Designing a minibinder against a Brevundimonas type II toxin-antitoxin system RelE/ParE family toxin

Target sequence: MAVLIVVAQTAAFTAQARAEGMTEAEITTAINIIAANPTGGVSLGGGLYKVRVPREGSGKSGGYRVVTLYVSDNAPVVLLAVLSKSNAANFTPRALAAMKDVAKTLKSGMRP

Starting binder: EEEELGEGETAEERQERLERLLKRVLKKIEFDPYIVNQNSSEAEARLRVPWEELAEELLSGASPETRERVRRQLEWVRRMEARAAQ

The two are predicted to dock like this:
Amino acid sequence: MAVLIVVAQTAAFTAQARAEGMTEAEITTAINIIAANPTGGVSLGGGLYKVRVPREGSGKSGGYRVVTLYVSDNAPVVLLAVLSKSNAANFTPRALAAMKDVAKTLKSGMRP
Amino acid sequence: EEEELGEGETAEERQERLERLLKRVLKKIEFDPYIVNQNSSEAEARLRVPWEELAEELLSGASPETRERVRRQLEWVRRMEARAAQ
Repeated sequence: MAVLIVVAQTAAFTAQARAEGMTEAEITTAINIIAANPTGGVSLGGGLYKVRVPREGSGKSGGYRVVTLYVSDNAPVVLLAVLSKSNAANFTPRALAAMKDVAKTLKSGMRP
Repeated sequence: EEEELGEGETAEERQERLERLLKRVLKKIEFDPYIVNQNSSEAEARLRVPWEELAEELLSGASPETRERVRRQLEWVRRMEARAAQ
């Protein structure tokens, strides 16, 4: 019996995944990890989660950090951003603020 | 590390681009939605699929509750995109 959920990529996630060199297989893996447990990442508050996604290859500095928005089953899990660990340790405060602004706008559309 | 990025963007420049891309989302809300199986053993095998093509087959094998959830989530996407276009 299939249990299904919608995962929605934003243009920001898509462009950044390409810039980070994230393959289609790695994007699929990220989507599957996130869909399996939409609240399973590190909570950033307000329905935002930071999810670690493995990068293929046994090299060092691997892995990606993906930021998602998930509030309830009335809206999809939204993929907002991605960054590889080899390029930066964490998102900057300005990038996080921009993600929170998007989250606020999207959450206002989730009114009952 | 040997075959590094050809474009030469710094980490700071990448995050500045991300900030700009996120601000563009606020001006034009567009999504690429996927219907995904939450079962962990099959989650690795599921891939993003245009929802028009697979909705009937995927939804026919799911419970009524799952079907309604997916429909609500897809309707939300359509509504958010429609409001942003106006």

All structures and binding changes here were predicted by computation, and none was checked by measurement.

1. F31Q+Y34F came out far behind the starting design in the prediction. Binder Phe31 had rested against target Ala8, Thr10 and Val78, whereas glutamine found no lasting partner. Further along the binder's strand, Phe34 kept the backbone hydrogen bond to target Val7 but lost touch with Gln9. Losing the ring at 31 is a plausible cause, though neither swap was tested alone.

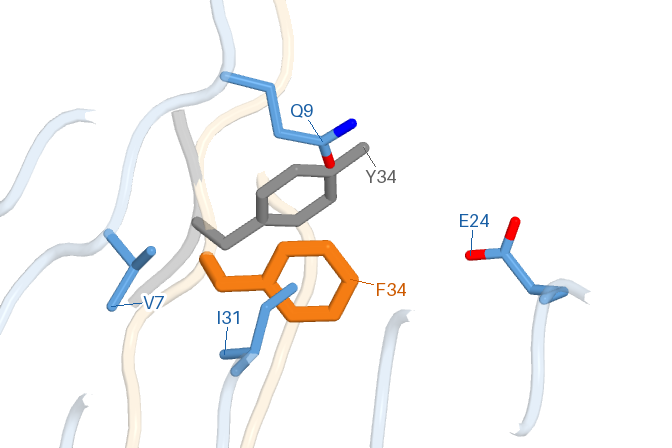
Y34F beside target Val7, Gln9, Glu24 and Ile31, with the old side chain gray, the new one orange and target residues blue. The close-ups each come from a single predicted structure, whose polar contacts are dashed; the discussion ignores those that don't recur across predictions.

2. L22I+D32E+R48H scored about level with the start. In the binder's first helix, Ile22 still met target Ala98, Met99 and Val102, losing only Ala12. Binder position 32 bonded to target Gln9 through its backbone, which glutamate also supplied, and loop position 48 had no steady contact either way.

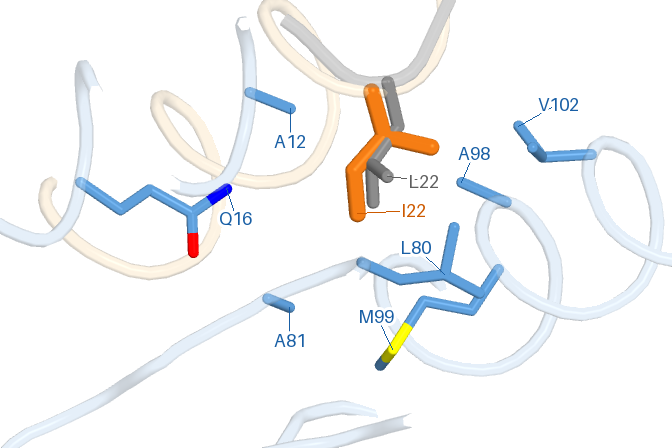
L22I among target Ala12, Ala98, Met99 and Val102.

3. With L18W+L21E+L22Q, predicted binding was essentially unchanged. The larger Trp18 in the binder's first helix added contacts with target Leu83, Ala95 and Met99 and a hydrogen bond to the Val82 backbone. Meanwhile, the binder's polar Glu21 and Gln22 gave up most of the leucines' hydrophobic contacts. Gains and losses may have cancelled.

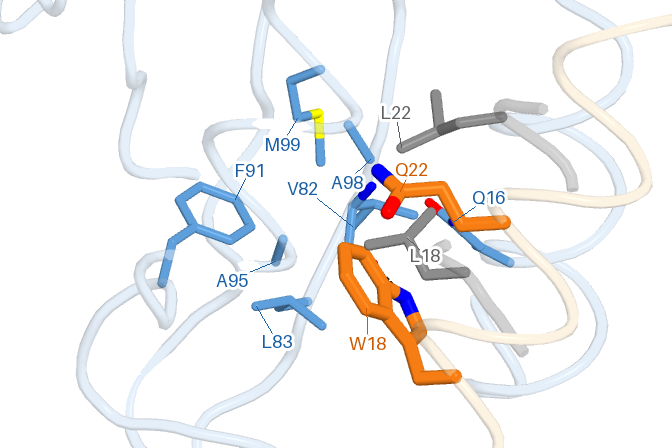
L18W and L22Q with target Val82, Leu83, Phe91, Ala95 and Met99.

4. Y34S+R48E was far inferior by the score, and the binder could not be placed reliably on the target. Binder Tyr34 had covered target Gln9 and Ile31 while its backbone paired with Val7. Serine is much smaller and favors strands less, so it may have undermined that pairing, although the charge reversal at 48 could also have mattered.

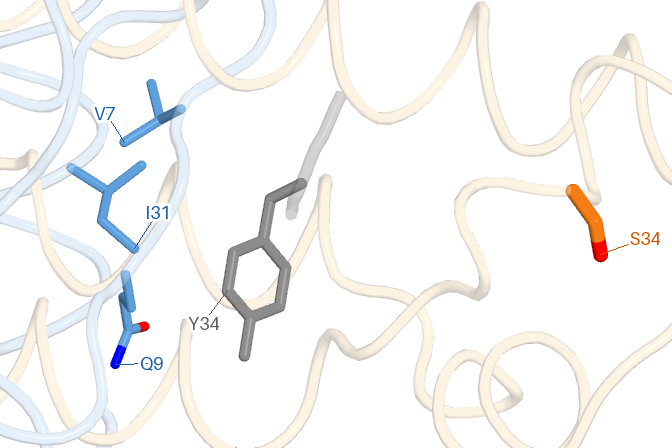
Y34S laid onto the earlier design's pose, near target Val7, Gln9 and Ile31.

5. F31N+V36F+R69T was predicted to weaken binding greatly, leaving the start as the running best. No dependable bound arrangement emerged, so only the old contacts offer clues. The swaps removed the binder's Phe31 ring, put extra bulk where Val36 had fitted against target Val7, Ile31 and Ala35, and replaced an arginine that bonded to the target's Leu4 backbone. Any of these could have contributed.

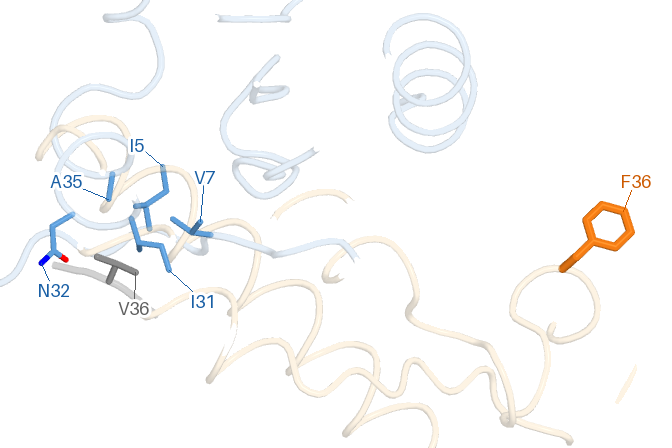
V36F superimposed on the earlier design's pose, with target Ile5, Val7, Ile31 and Ala35.

6. V25F came out ahead in the prediction and became the running best. Late in the binder's first helix, valine had touched target Ala12 and Val102; phenylalanine kept Val102 and reached Thr10 and Leu106 instead of Ala12. As the only swap, it earns the credit, probably because the ring better filled this largely hydrophobic space, even though binder Ile29 lost its own contact with target Leu106.

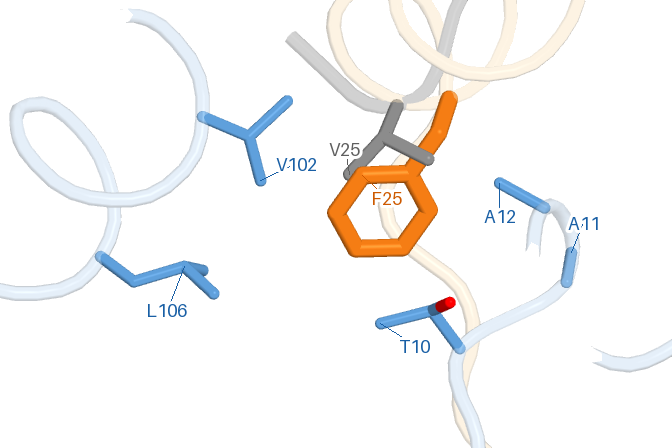
V25F with target Thr10, Ala12, Val102 and Leu106.

7. Q38R+R69Q roughly tied with the new running best. In the loop after the binder's strand, Arg38 kept the hydrogen bonds to target Val3 and Ala35 and extended to Pro38. In its third helix, Gln69 still bonded to the target's Leu4 backbone but, being neutral, gave up a salt bridge to Asp73.

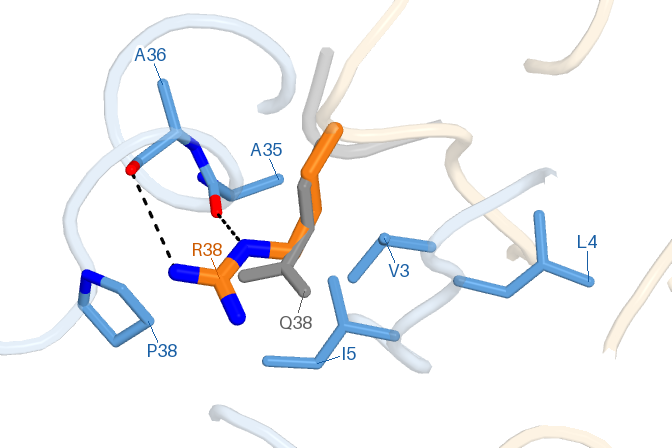
Q38R near target Val3, Ile5, Ala35 and Pro38.

8. Q38R alone also made no real difference to the prediction. The arginine added a hydrogen bond to the backbone of target Ala36, while salt bridges to target Glu24 and Asp73 disappeared elsewhere. Main-chain pairing with target Val3 persisted, which may be why either side chain served.

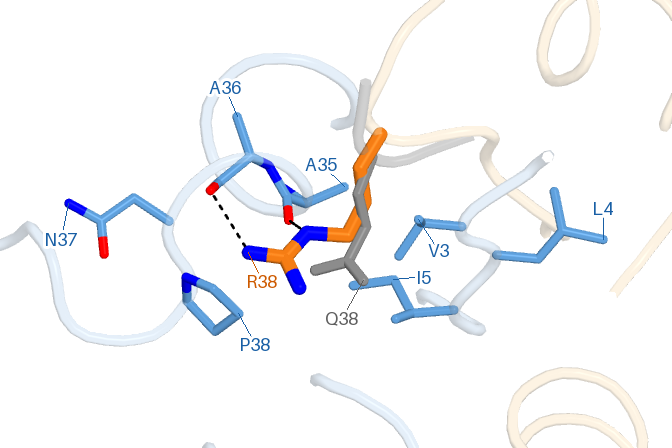
Q38R alongside target Val3, Ile5, Ala35 and Ala36.

9. D32T+T66D left the score about where it was. Binder Thr32 preserved the backbone bond to target Gln9, as glutamate had, suggesting that this side chain matters little. In the third helix, binder Asp66 stayed against target Val3 and Leu4 and added a hydrogen bond to the Leu4 backbone, without evident benefit.

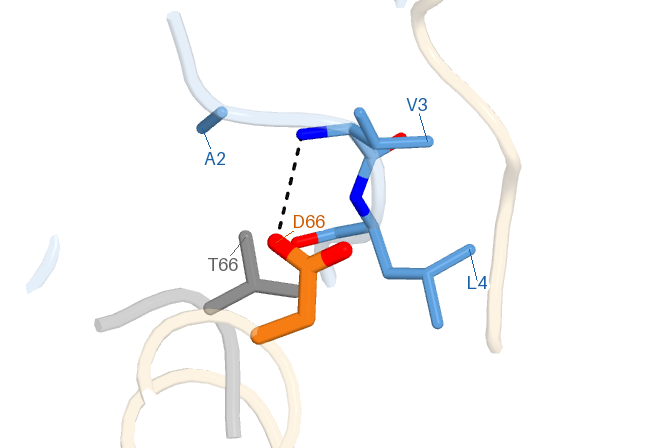
T66D next to target Ala2, Val3 and Leu4.

10. L26F was predicted to weaken binding and was dropped. Leucine in the binder's first helix had lain against target Val102 and Thr105, and phenylalanine kept both while adding Asp101. The contacts do not explain the loss, but an aromatic ring that helped at 25 evidently did not help next door.

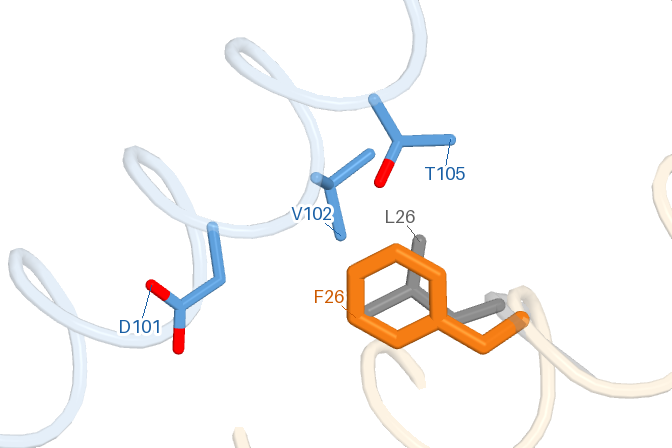
L26F facing target Asp101, Val102 and Thr105.

11. S41G+A43I was superior by the score, and both loop swaps were carried forward. Binder Gly41 retained a backbone hydrogen bond to target Asn32, while Ile43 traded its bond to that residue for contact with target Thr28 and Ile31. The larger hydrophobic side chain may have covered this target helix better, or glycine may have relaxed the loop; their effects were not separated.

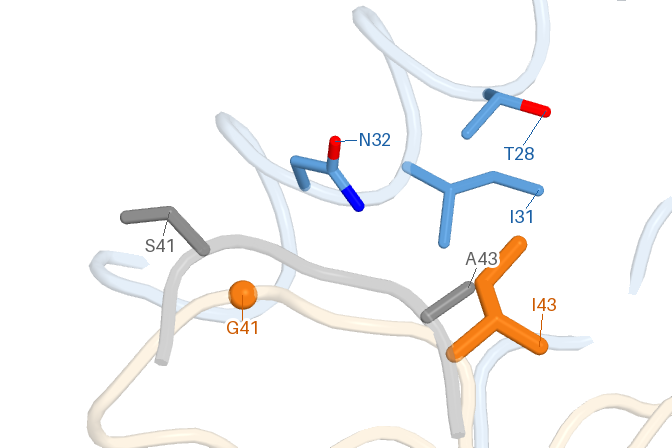
A43I and S41G with target Thr28, Ile31 and Asn32.

12. Q15K fell far behind the running best in the prediction. Gln15, in the binder's first helix, had hydrogen-bonded to the backbone of target Asn90 and Thr92 and nestled against Leu83 and Phe91. Lysine held none of these contacts. An amide can both donate and accept hydrogen bonds, whereas charged lysine only donates, which probably suited this target loop poorly.

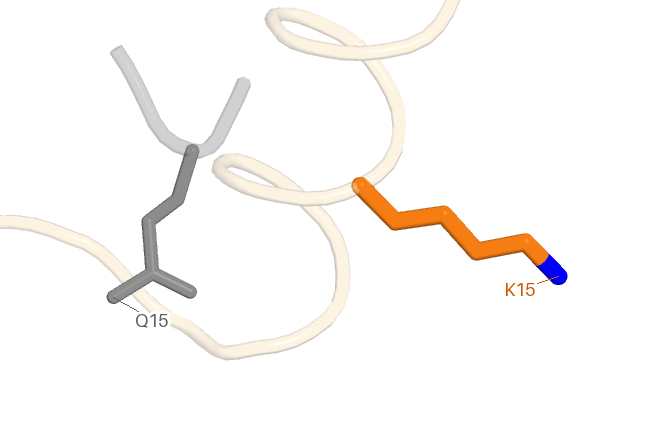
Q15K with the old binder laid onto the new pose and no target residue near enough to draw.

13. E16A had no appreciable effect on predicted binding. Although adjacent to binder Gln15, this helix position made no stable contact with the target as either glutamate or alanine, so there was presumably little to lose.

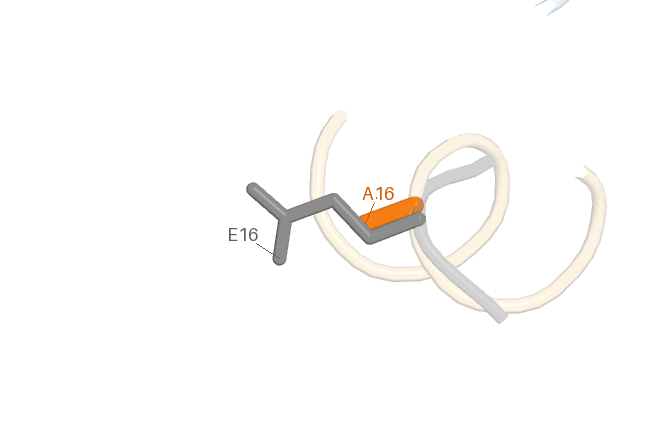
E16A, with no target residue within drawing range.

14. A11D finished about even with the running best. Early in the binder's first helix, alanine had touched target Asn87, while aspartate only grazed Ser86. This contact with the target's loop seems to have contributed little.

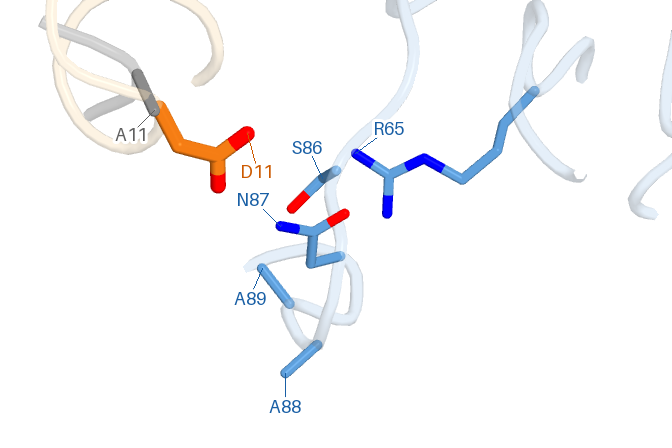
A11D near target Ser86, Asn87, Ala88 and Ala89.

15. Q15N+P33V+W76F was predicted to strengthen binding and became the running best. Unlike lysine, binder Asn15 kept an amide and the bonds to the target's Asn90 and Thr92 backbone, while nearby binder Arg14 gained contacts with target Leu83 and Ser84. Binder Val33 only brushed the target, as proline had, but valine generally suits a strand better. In the third helix, Phe76 stayed against target Ala75, Pro76, Leu106 and Met110, without tryptophan's hydrogen bond to Gly109. No single swap can be credited.

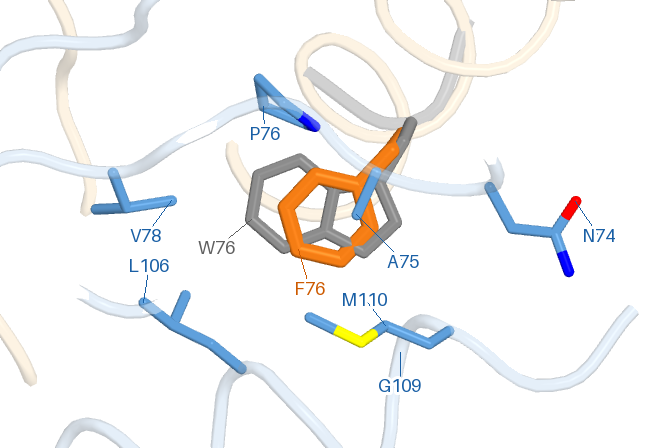
W76F among target Ala75, Pro76, Leu106, Gly109 and Met110.

16. R14S+I43Q+F76V proved inferior by the score. Binder Ser14 hydrogen-bonded to target Gln16 and Glu20 but lacked arginine's salt bridge and its reach to Leu83, Ser84 and Ser86. Binder Gln43 merely skimmed target Ile31, and the smaller valine at 76 lost target Leu106 and Gly109. Each swap thinned the interface, so the blame may be shared.

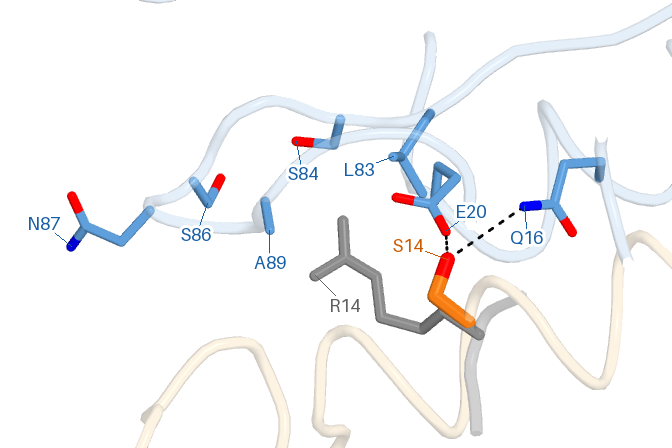
R14S with target Gln16, Glu20, Leu83, Ser84 and Ser86.

17. N39K was neutral in the prediction and was not kept. This binder loop residue lightly touched target Met1 and Val3 as asparagine, and only Val3 as lysine, consistent with a marginal role.

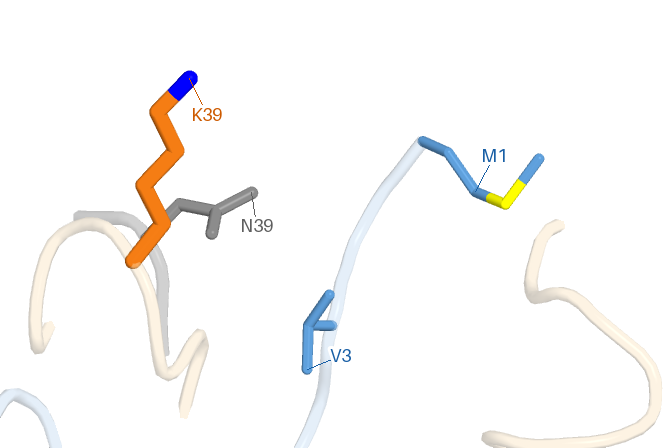
N39K beside target Met1 and Val3.

The overall best was variant 15, which carried Q15N+V25F+P33V+S41G+A43I+W76F and came out far ahead of the start in the prediction.

Final binder: EEEELGEGETAEERNERLERLLKRFLKKIEFDVYIVNQNSGEIEARLRVPWEELAEELLSGASPETRERVRRQLEFVRRMEARAAQ

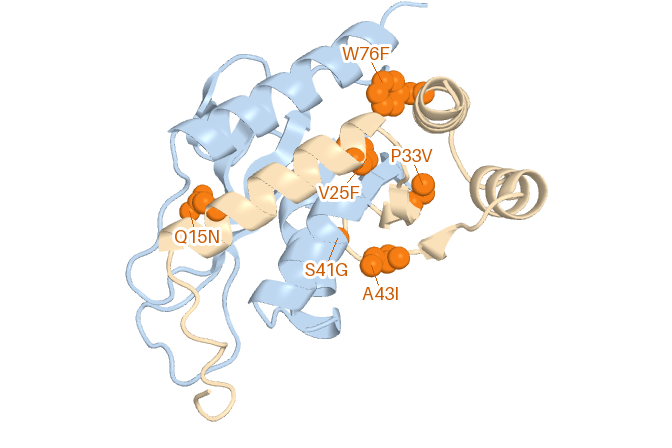
The final complex, with the target pale blue, the binder pale orange and side chains that differ from the start as orange spheres.

For this target, the predictions favored a binder strand paired along the target's first strand, with helices covering the hydrophobic surfaces nearby. On the binder's strand, that meant keeping aromatic Phe31 and Tyr34 and compact Val36, since every variant that altered them fell far behind, though always with several swaps at once. In the first helix, they favored phenylalanine at 25, leucine at 26 and a neutral amide at 15 to bond with the target's loop backbone. Leucines at 18, 21 and 22 supplied further hydrophobic contact but tolerated some change.

With less certainty, because the evidence came from combined swaps, the predictions also favored a long, positive arginine at binder position 14, a hydrophobic side chain at 43 and an aromatic one at 76, accompanied by Val33 and Gly41. Binder positions 11, 16, 32, 38, 39 and 66 accepted the swaps tried without gain. The clearest things to avoid were lysine at 15 and phenylalanine at 26, followed by polar, non-aromatic replacements for the strand's rings.